Redesigning a Minibinder Against the Methyltransferase RsmD

The target, 16S rRNA (guanine(966)-N(2))-methyltransferase RsmD from Bacillota: MRVTGGKYRGMKLTGPSHHGLRPMMDRIREALFNILAGFFVGGSVLDLFAGSGSLGIEALSRGAESVLFVEKDPRSLRVLRQNLRALQERGDWDGKERIRVRPGDVFHVLPRLQGEGEKFDLIFADPPFPADLWVKILEAVDGNQVLAEDGLLVMQVRRDRILPERVGDLARRERRIYGETSLEFWRCLR

The starting binder, a 66-residue miniprotein: DEELYRAIGAELERLFAGRPAPDSYEIQAVLRRFGVDVSRSPRLRRLWRRHAVPLFHDPAFRARFA

The predicted pose of the binder on its target:
Amino acid sequence: MRVTGGKYRGMKLTGPSHHGLRPMMDRIREALFNILAGFFVGGSVLDLFAGSGSLGIEALSRGAESVLFVEKDPRSLRVLRQNLRALQERGDWDGKERIRVRPGDVFHVLPRLQGEGEKFDLIFADPPFPADLWVKILEAVDGNQVLAEDGLLVMQVRRDRILPERVGDLARRERRIYGETSLEFWRCLR
Amino acid sequence: DEELYRAIGAELERLFAGRPAPDSYEIQAVLRRFGVDVSRSPRLRRLWRRHAVPLFHDPAFRARFA
Repeated sequence: MRVTGGKYRGMKLTGPSHHGLRPMMDRIREALFNILAGFFVGGSVLDLFAGSGSLGIEALSRGAESVLFVEKDPRSLRVLRQNLRALQERGDWDGKERIRVRPGDVFHVLPRLQGEGEKFDLIFADPPFPADLWVKILEAVDGNQVLAEDGLLVMQVRRDRILPERVGDLARRERRIYGETSLEFWRCLR
Repeated sequence: DEELYRAIGAELERLFAGRPAPDSYEIQAVLRRFGVDVSRSPRLRRLWRRHAVPLFHDPAFRARFA
């Protein structure tokens, strides 16, 4: 698994290898960030369910000013921190990007981010599919107002799961299918 | 204004046609040439994003890059 484009293109990423985790393929991540290319001129990123950190690290490579990684699983946190150390040890790392790691459950972290006045231009959510958390994530992102004005929420959703077109002030703008998964692009209506 | 951002889109197409789509740093450099400095202005970043999403979502525009 590797960074597919931007400043850190070709950087190797350690993925979680334990049973039940499914990392986003390099090809799907590359396609995602090609769609995002013109959107992403700096700004802040929230990586919910960060795993190995591949999405947030790709965002840094593609010009994000800051990323907050949220992950609750200790094994995933070790992999995430290993990948972040590798990034920060690179000769081309200049220290200007702000990297934060928030261990914990997304649904406990999001209200705290609201209380801290945090807003993000881009939010990733790639939850474990069996838990069926997609509507709950949409409700939490909307209710805790962590998505910036004109921001974008990108979710990885099981192909056969049909979500409402709107949850609170969030609306689905696009859905792209990649095998047994889809990428959904959600924006605030306001 | 919309005319400004249309001109920026045309310049991106001219500079990057047949090449990989521009990354954030390359886009910011082009924006600065048009007097748009998004590094210090969240408002200008939001304005650019409003224009860029439809542009980069357009299959005809995307087909110009490698």

The site centers on target residues N34 to G43, a helix and the loop after it. Nearby lie target K7, L60 to G63, and the acidic E65, E97, D121, E149 and D150. The binder approaches mainly through its second and third helices. All structures and binding effects here are computed estimates, untested by experiment. Each candidate is built from, and compared with, the best design so far, called the incumbent.

1. The first replacement is L44->A, in binder helix 3, where leucine has no lasting contact with the target. If the binder is given L44->A, it is predicted to bind about as well as before. Alanine makes no contact either. Elsewhere, binder R45 gains a salt bridge to target D121, while binder A52 and H57 lose their contacts. The starting design remains the incumbent.

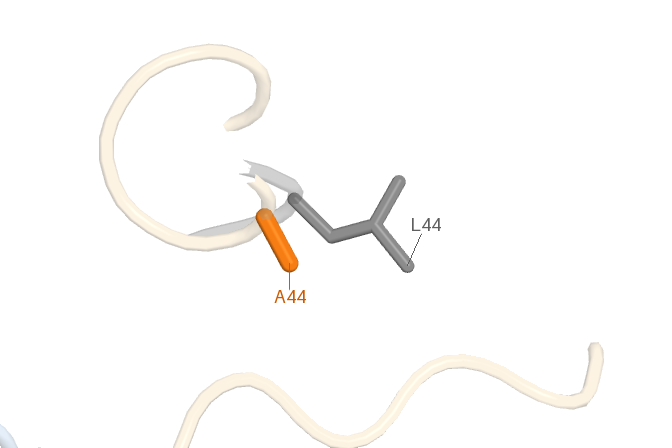
L44->A is shown with the old side chain in gray and the new in orange; target residues, blue in these close-ups, are too distant to appear here. The close-ups each come from a single predicted structure, whose polar contacts are dashed; the description keeps to bonds found in a majority of the models.

2. This candidate combines Y25->F, R45->E and R50->E. Binder Y25 lies against target K7 and G63, while binder R45 and R50 form salt bridges with target E65 and D150, respectively. Our model estimates that the combination diminishes binding. No reliable bound arrangement emerges, and the candidate is dropped. Placing glutamates opposite acidic residues plausibly causes repulsion, but no single replacement can be blamed.

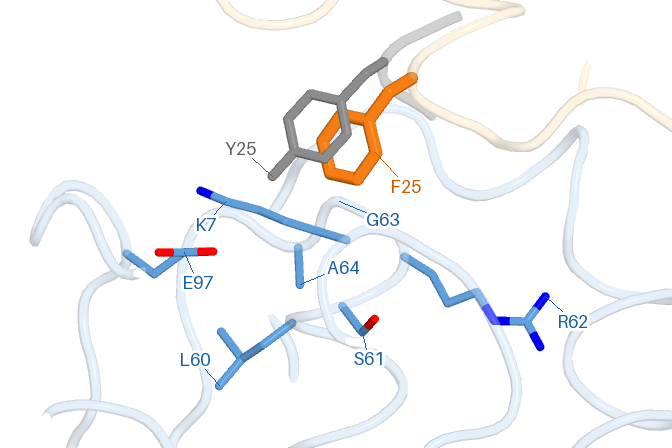
Y25->F, overlaid on the incumbent's pose, is shown near target K7, G63 and E97.

3. Y25->R changes only the helix 2 tyrosine that rests on target K7 and G63. With Y25->R, the predicted hold on the target loosens. The complex is too uncertain to assign new contacts, so the cause is unclear, though this interface may depend on the ring's packing. Tyrosine stays.

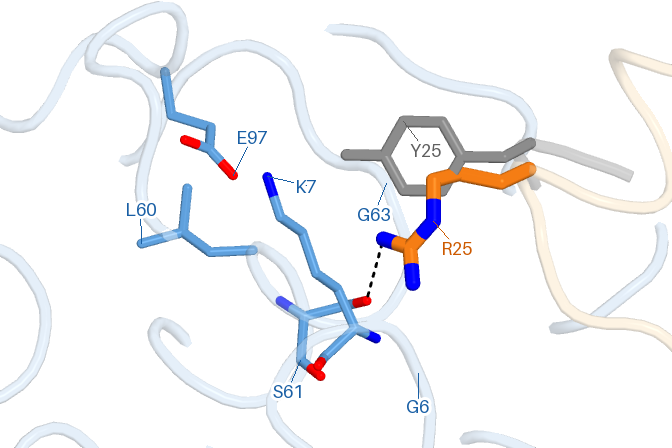
Y25->R is shown with target K7, L60, S61, G63 and E97.

4. A21->I enlarges a residue in the loop before binder helix 2, where alanine makes no persistent contact. A21->I: a better binder, by prediction. Isoleucine reaches target A37, and its branched hydrocarbon probably adds a useful nonpolar contact on the target helix. Binder Y25 also gains a hydrogen bond to target E97, although binder H57 loses its bond to target E174. This candidate becomes the incumbent.

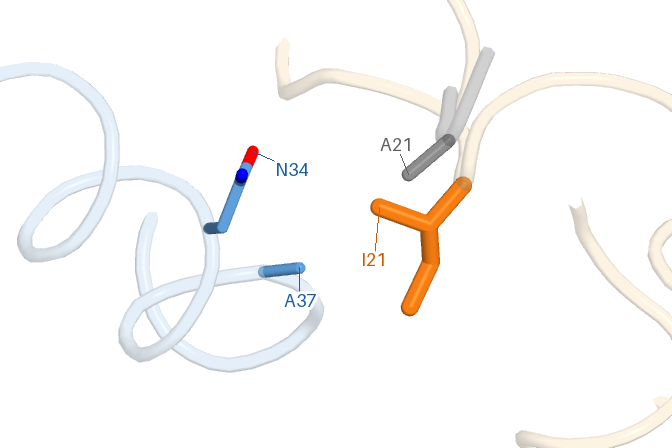
A21->I is shown beside target N34 and A37.

5. D23->L, R49->H and R50->Y are made together. Binder D23 grazes target G6. Binder R49 packs against target F39, hydrogen-bonds to its backbone and pairs with target D121, while binder R50 pairs with target D150. If the binder is given these replacements, it is expected to bind far worse. The model cannot place it reliably. Loss of the salt bridges is a reasonable suspect, but the individual effects cannot be separated. None is kept.

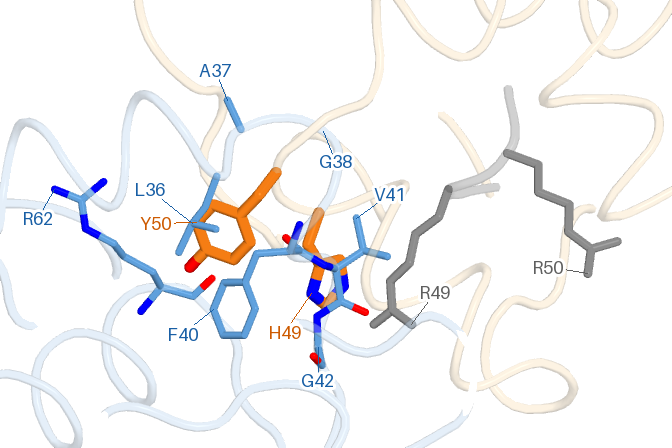
R49->H and R50->Y, overlaid on the incumbent's pose, are shown with target residues including A37, G38, F40 and V41.

6. Y25->R returns, now alongside I21. In this incumbent, the tyrosine touches target K7, R62 and G63 and hydrogen-bonds to target E97 and the L60 backbone. Our model estimates that Y25->R leaves binding about the same. Arginine bonds to the backbone of target L60 and S61 and forms a salt bridge with E97, apparently a fair exchange for the ring. The contrast with candidate 3 suggests that I21 steadies the complex enough to tolerate it. The incumbent stands.

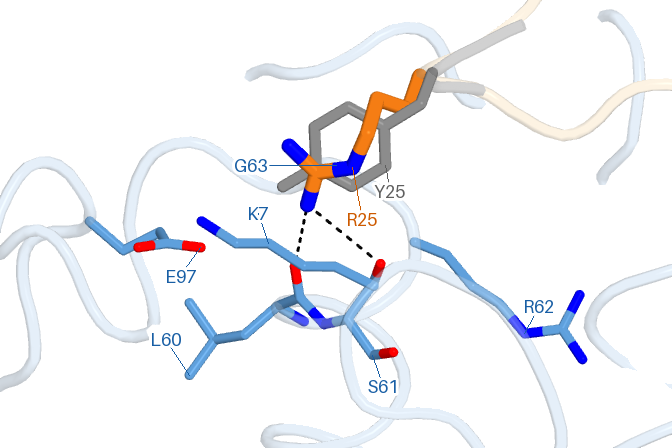
Y25->R is shown among target K7, L60, S61, R62, G63 and E97.

7. W48->F alters a helix 3 tryptophan that packs against target V41 and hydrogen-bonds to the backbone of target G38. With W48->F, the modeled hold loosens, and no dependable pose is found. Phenylalanine is smaller and lacks the indole NH, so aromatic character alone seems insufficient here. Tryptophan is retained.

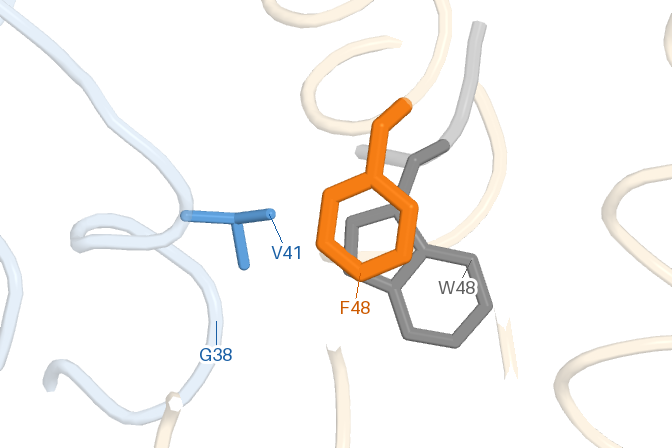
W48->F is shown next to target G38 and V41.

8. R49->L replaces the binder arginine that engages target F39 and D121. R49->L: a worse binder in the prediction, with no trustworthy placement on the target. Leucine can supply nonpolar packing but neither a side-chain hydrogen bond nor a salt bridge, which probably explains the loss. The histidine in candidate 5 would also be a poor substitute for a long, charged side chain. Arginine stays.

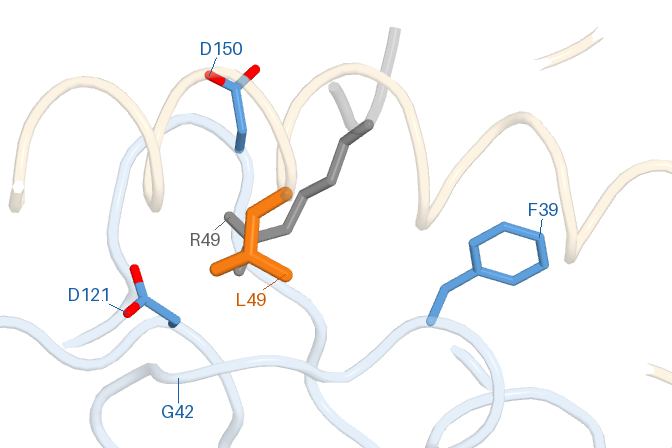
R49->L is shown with target F39, G42, D121 and D150.

9. S24->F changes a helix 2 serine that sits against target F40 and hydrogen-bonds to the backbone of target F40, G42 and R62. If the binder is given S24->F, it is predicted to bind far worse. The bound arrangement becomes uncertain. Serine lies so near the target's main chain that a phenyl ring probably has no room. The replacement is discarded.

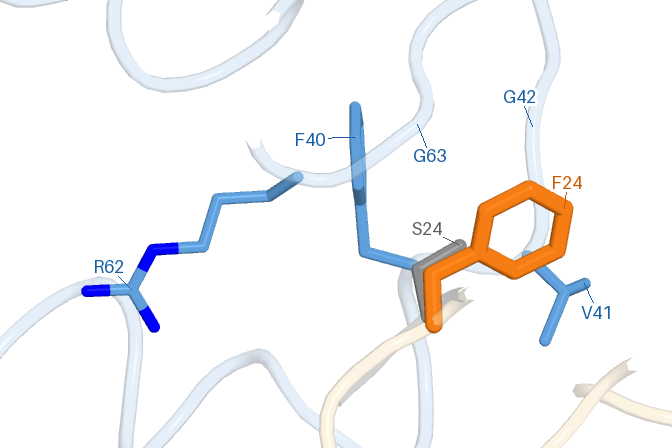
S24->F is shown with target F40, V41, G42, R62 and G63.

10. R46->Y acts on a helix 3 arginine that leans on target D150. Our model estimates that R46->Y has little effect on binding. Tyrosine touches the same aspartate, suggesting that this position, unlike binder position 49, does not need a positive charge. The incumbent is unchanged.

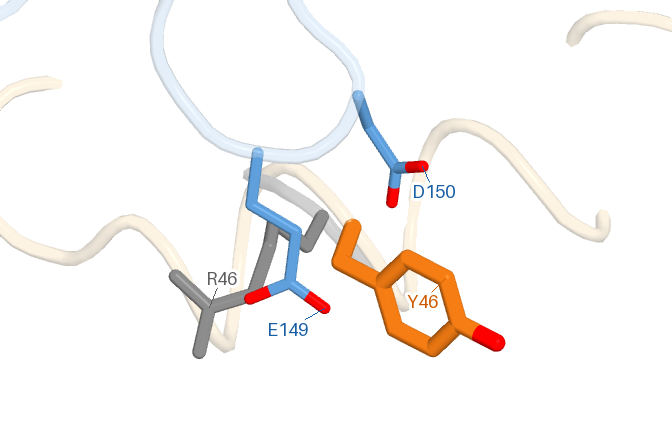
R46->Y is shown near target E149 and D150.

11. P22->R replaces a binder loop proline that has no consistent target contact. With P22->R, the predicted hold loosens greatly, and the binder has no reliable pose. Direct contacts do not explain this. Proline restricts backbone rotation, so it may shape the loop that positions binder I21 and helix 2. It is kept.

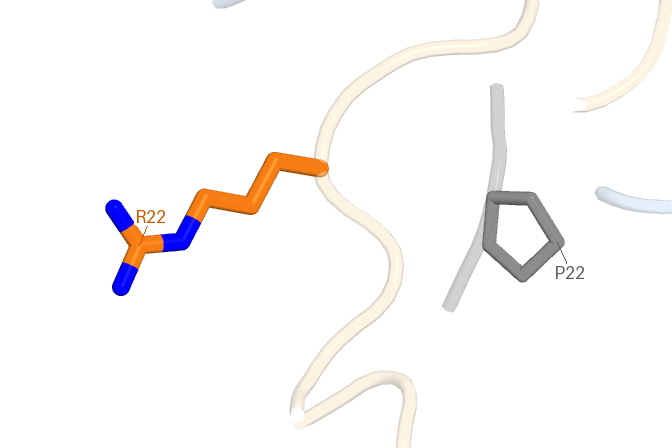
P22->R is overlaid on the incumbent's pose, with no target residue near enough to draw.

12. S39->R lengthens a serine, in the loop before binder helix 3, that only brushes target E65. S39->R: no appreciable change in predicted binding. Arginine rests against E65 without forming a salt bridge, and binder Y25 loses its hydrogen bond to target E97. Bringing opposite charges together at this edge seems to offer little, and the candidate is not adopted.

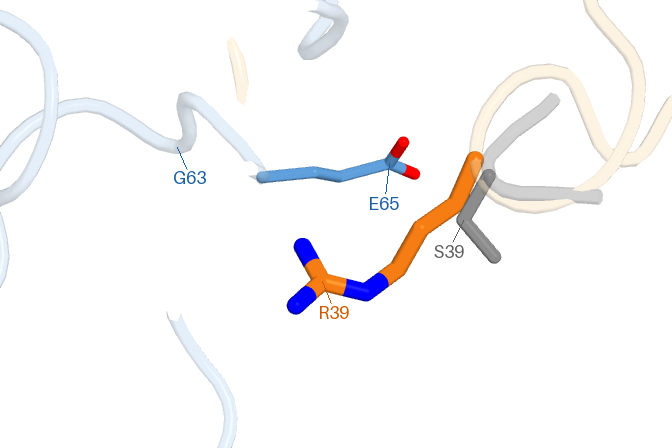
S39->R is shown beside target G63 and E65.

13. S24->G removes the binder side chain that bonds to the backbone of target F40, G42 and R62. If the binder is given S24->G, it is predicted to bind better. Glycine keeps only a main-chain hydrogen bond with target R62. Elsewhere, binder H57 now packs against target I35 and bonds to its backbone, and the binder's own R62 bonds to the backbone of target N34. Together with candidate 9, this suggests a tight spot where less bulk lets the binder settle more favorably. This candidate is the new incumbent.

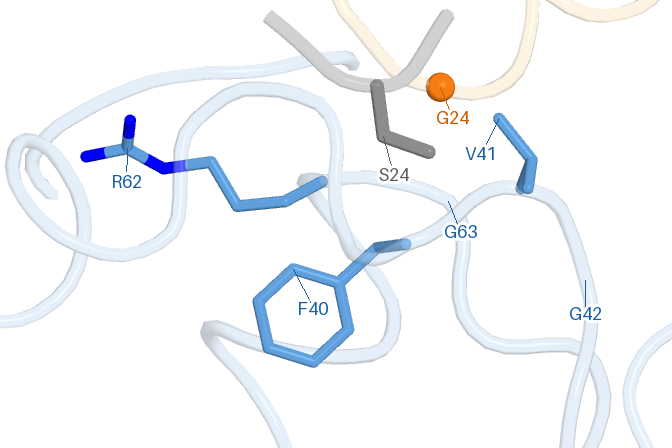
S24->G is shown with target F40, V41, G42, R62 and G63.

14. R45->Y replaces a helix 3 arginine that now lies along target V41, G42 and G43. Our model estimates that R45->Y diminishes binding. Tyrosine keeps those contacts, reaches target D121 and hydrogen-bonds to the backbone of target F39. Binder R49, however, loses its own bond to that backbone and gains one to the backbone of target D150. The ring may displace a more valuable interaction, so added contacts need not help. Arginine is retained.

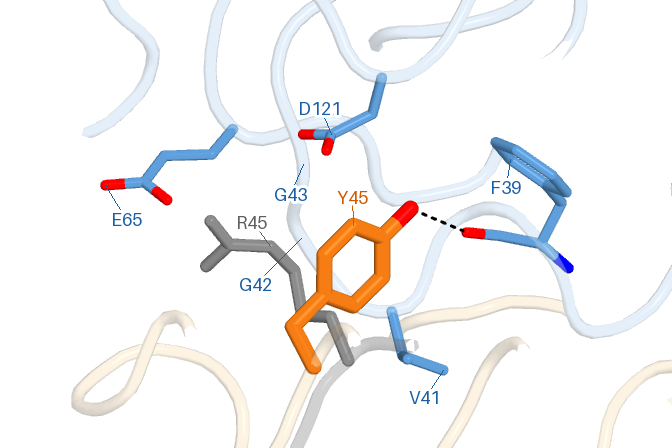
R45->Y is shown with target F39, V41, G42, G43 and D121.

15. Q28->M changes a helix 2 glutamine that rests on target V41. With Q28->M, the predicted hold is essentially unchanged. Methionine covers the same valine, while binder H57 loses its packing against target I35. Either long, flexible side chain appears adequate, and the incumbent stands.

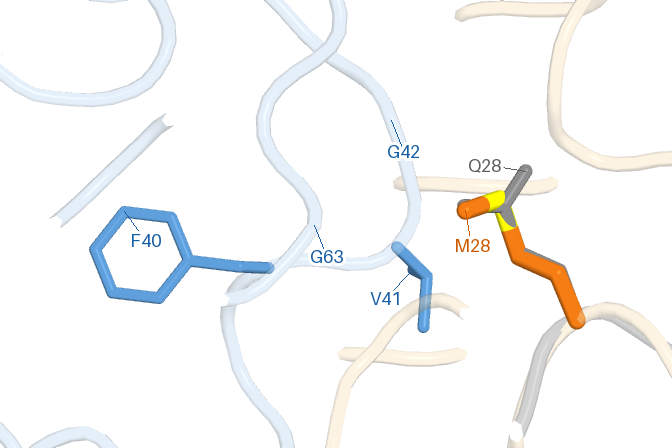
Q28->M is shown near target F40, V41, G42 and G63.

16. This candidate joins A7->R, Y25->R and Q28->M. Binder A7, in helix 1, makes no lasting target contact; binder Y25 engages target K7, L60, R62, G63 and E97; and binder Q28 touches target V41. The three together: a better binder, as modeled. Binder R7 remains out of contact, and M28 stays on V41. Binder R25 pairs with E97 and bonds to the L60 and S61 backbone, despite the like charge of K7 nearby. The bonds to the target I35 and N34 backbone are lost. Neither Y25->R nor Q28->M helped alone earlier, and A7->R is untested alone, so the gain belongs to the set. All three enter the incumbent.

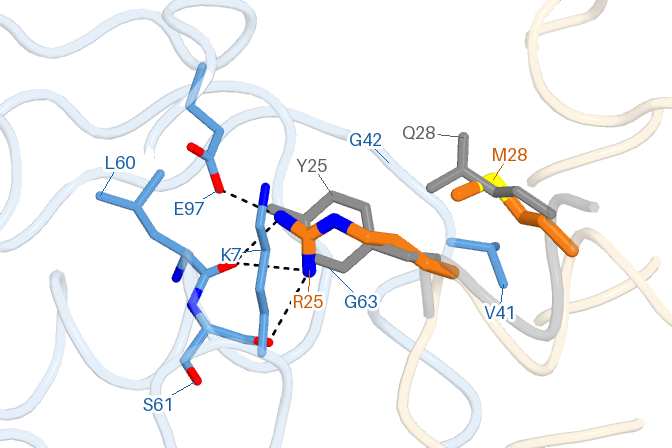
Y25->R and Q28->M are shown with target K7, V41, L60, S61 and E97.

17. S39->E places an acid in the binder loop, where serine now has no stable target contact. If the binder is given S39->E, it is expected to bind better. Glutamate has no such contact either, so the contacts leave the gain unexplained; an effect on the binder's own loop or charge balance is possible. The replacement is kept.

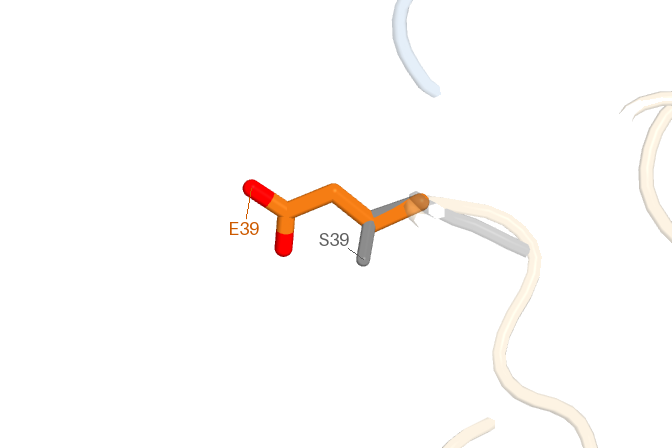
S39->E is shown alone, with no target residue close enough to draw.

Candidate 17 is the best design overall, carrying A7->R, A21->I, S24->G, Y25->R, Q28->M and S39->E. It has a confidently modeled interface and is predicted to bind far better than the starting design.

Its sequence is: DEELYRRIGAELERLFAGRPIPDGREIMAVLRRFGVDVERSPRLRRLWRRHAVPLFHDPAFRARFA

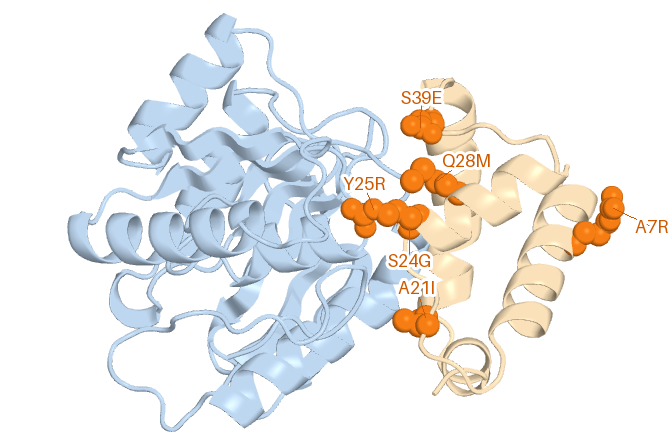
The final complex is shown with the target in pale blue, the binder in pale orange and the side chains that differ from the start as orange spheres.

The predictions favor a binder that covers target A37, G38, F39 and V41 with largely nonpolar side chains while hydrogen-bonding to the exposed backbone. Binder I21, I27, V38, V53 and F56 supply packing, although only position 21 among these is tested. Tryptophan is preferred at binder position 48, where it can both pack and bond. Arginine is preferred at 49, between target F39 and D121, and over tyrosine at 45. Binder R50 pairs with target D150 but is never replaced alone.

At binder position 24, the predictions favor glycine, close against the target's main chain, and at 22 they favor keeping proline. With I21 present, position 25 accepts tyrosine or arginine, each able to bond to target E97 and the L60 backbone. Positions 28, 44 and 46 tolerate the replacements tried, and glutamate is favored at 39 for reasons that remain unclear. The changes to avoid are bulk at 24, loss of the proline at 22, loss of the hydrogen-bonding side chains at 48 and 49 and, less certainly, acidic residues at 45 and 50, facing the target's acidic rim.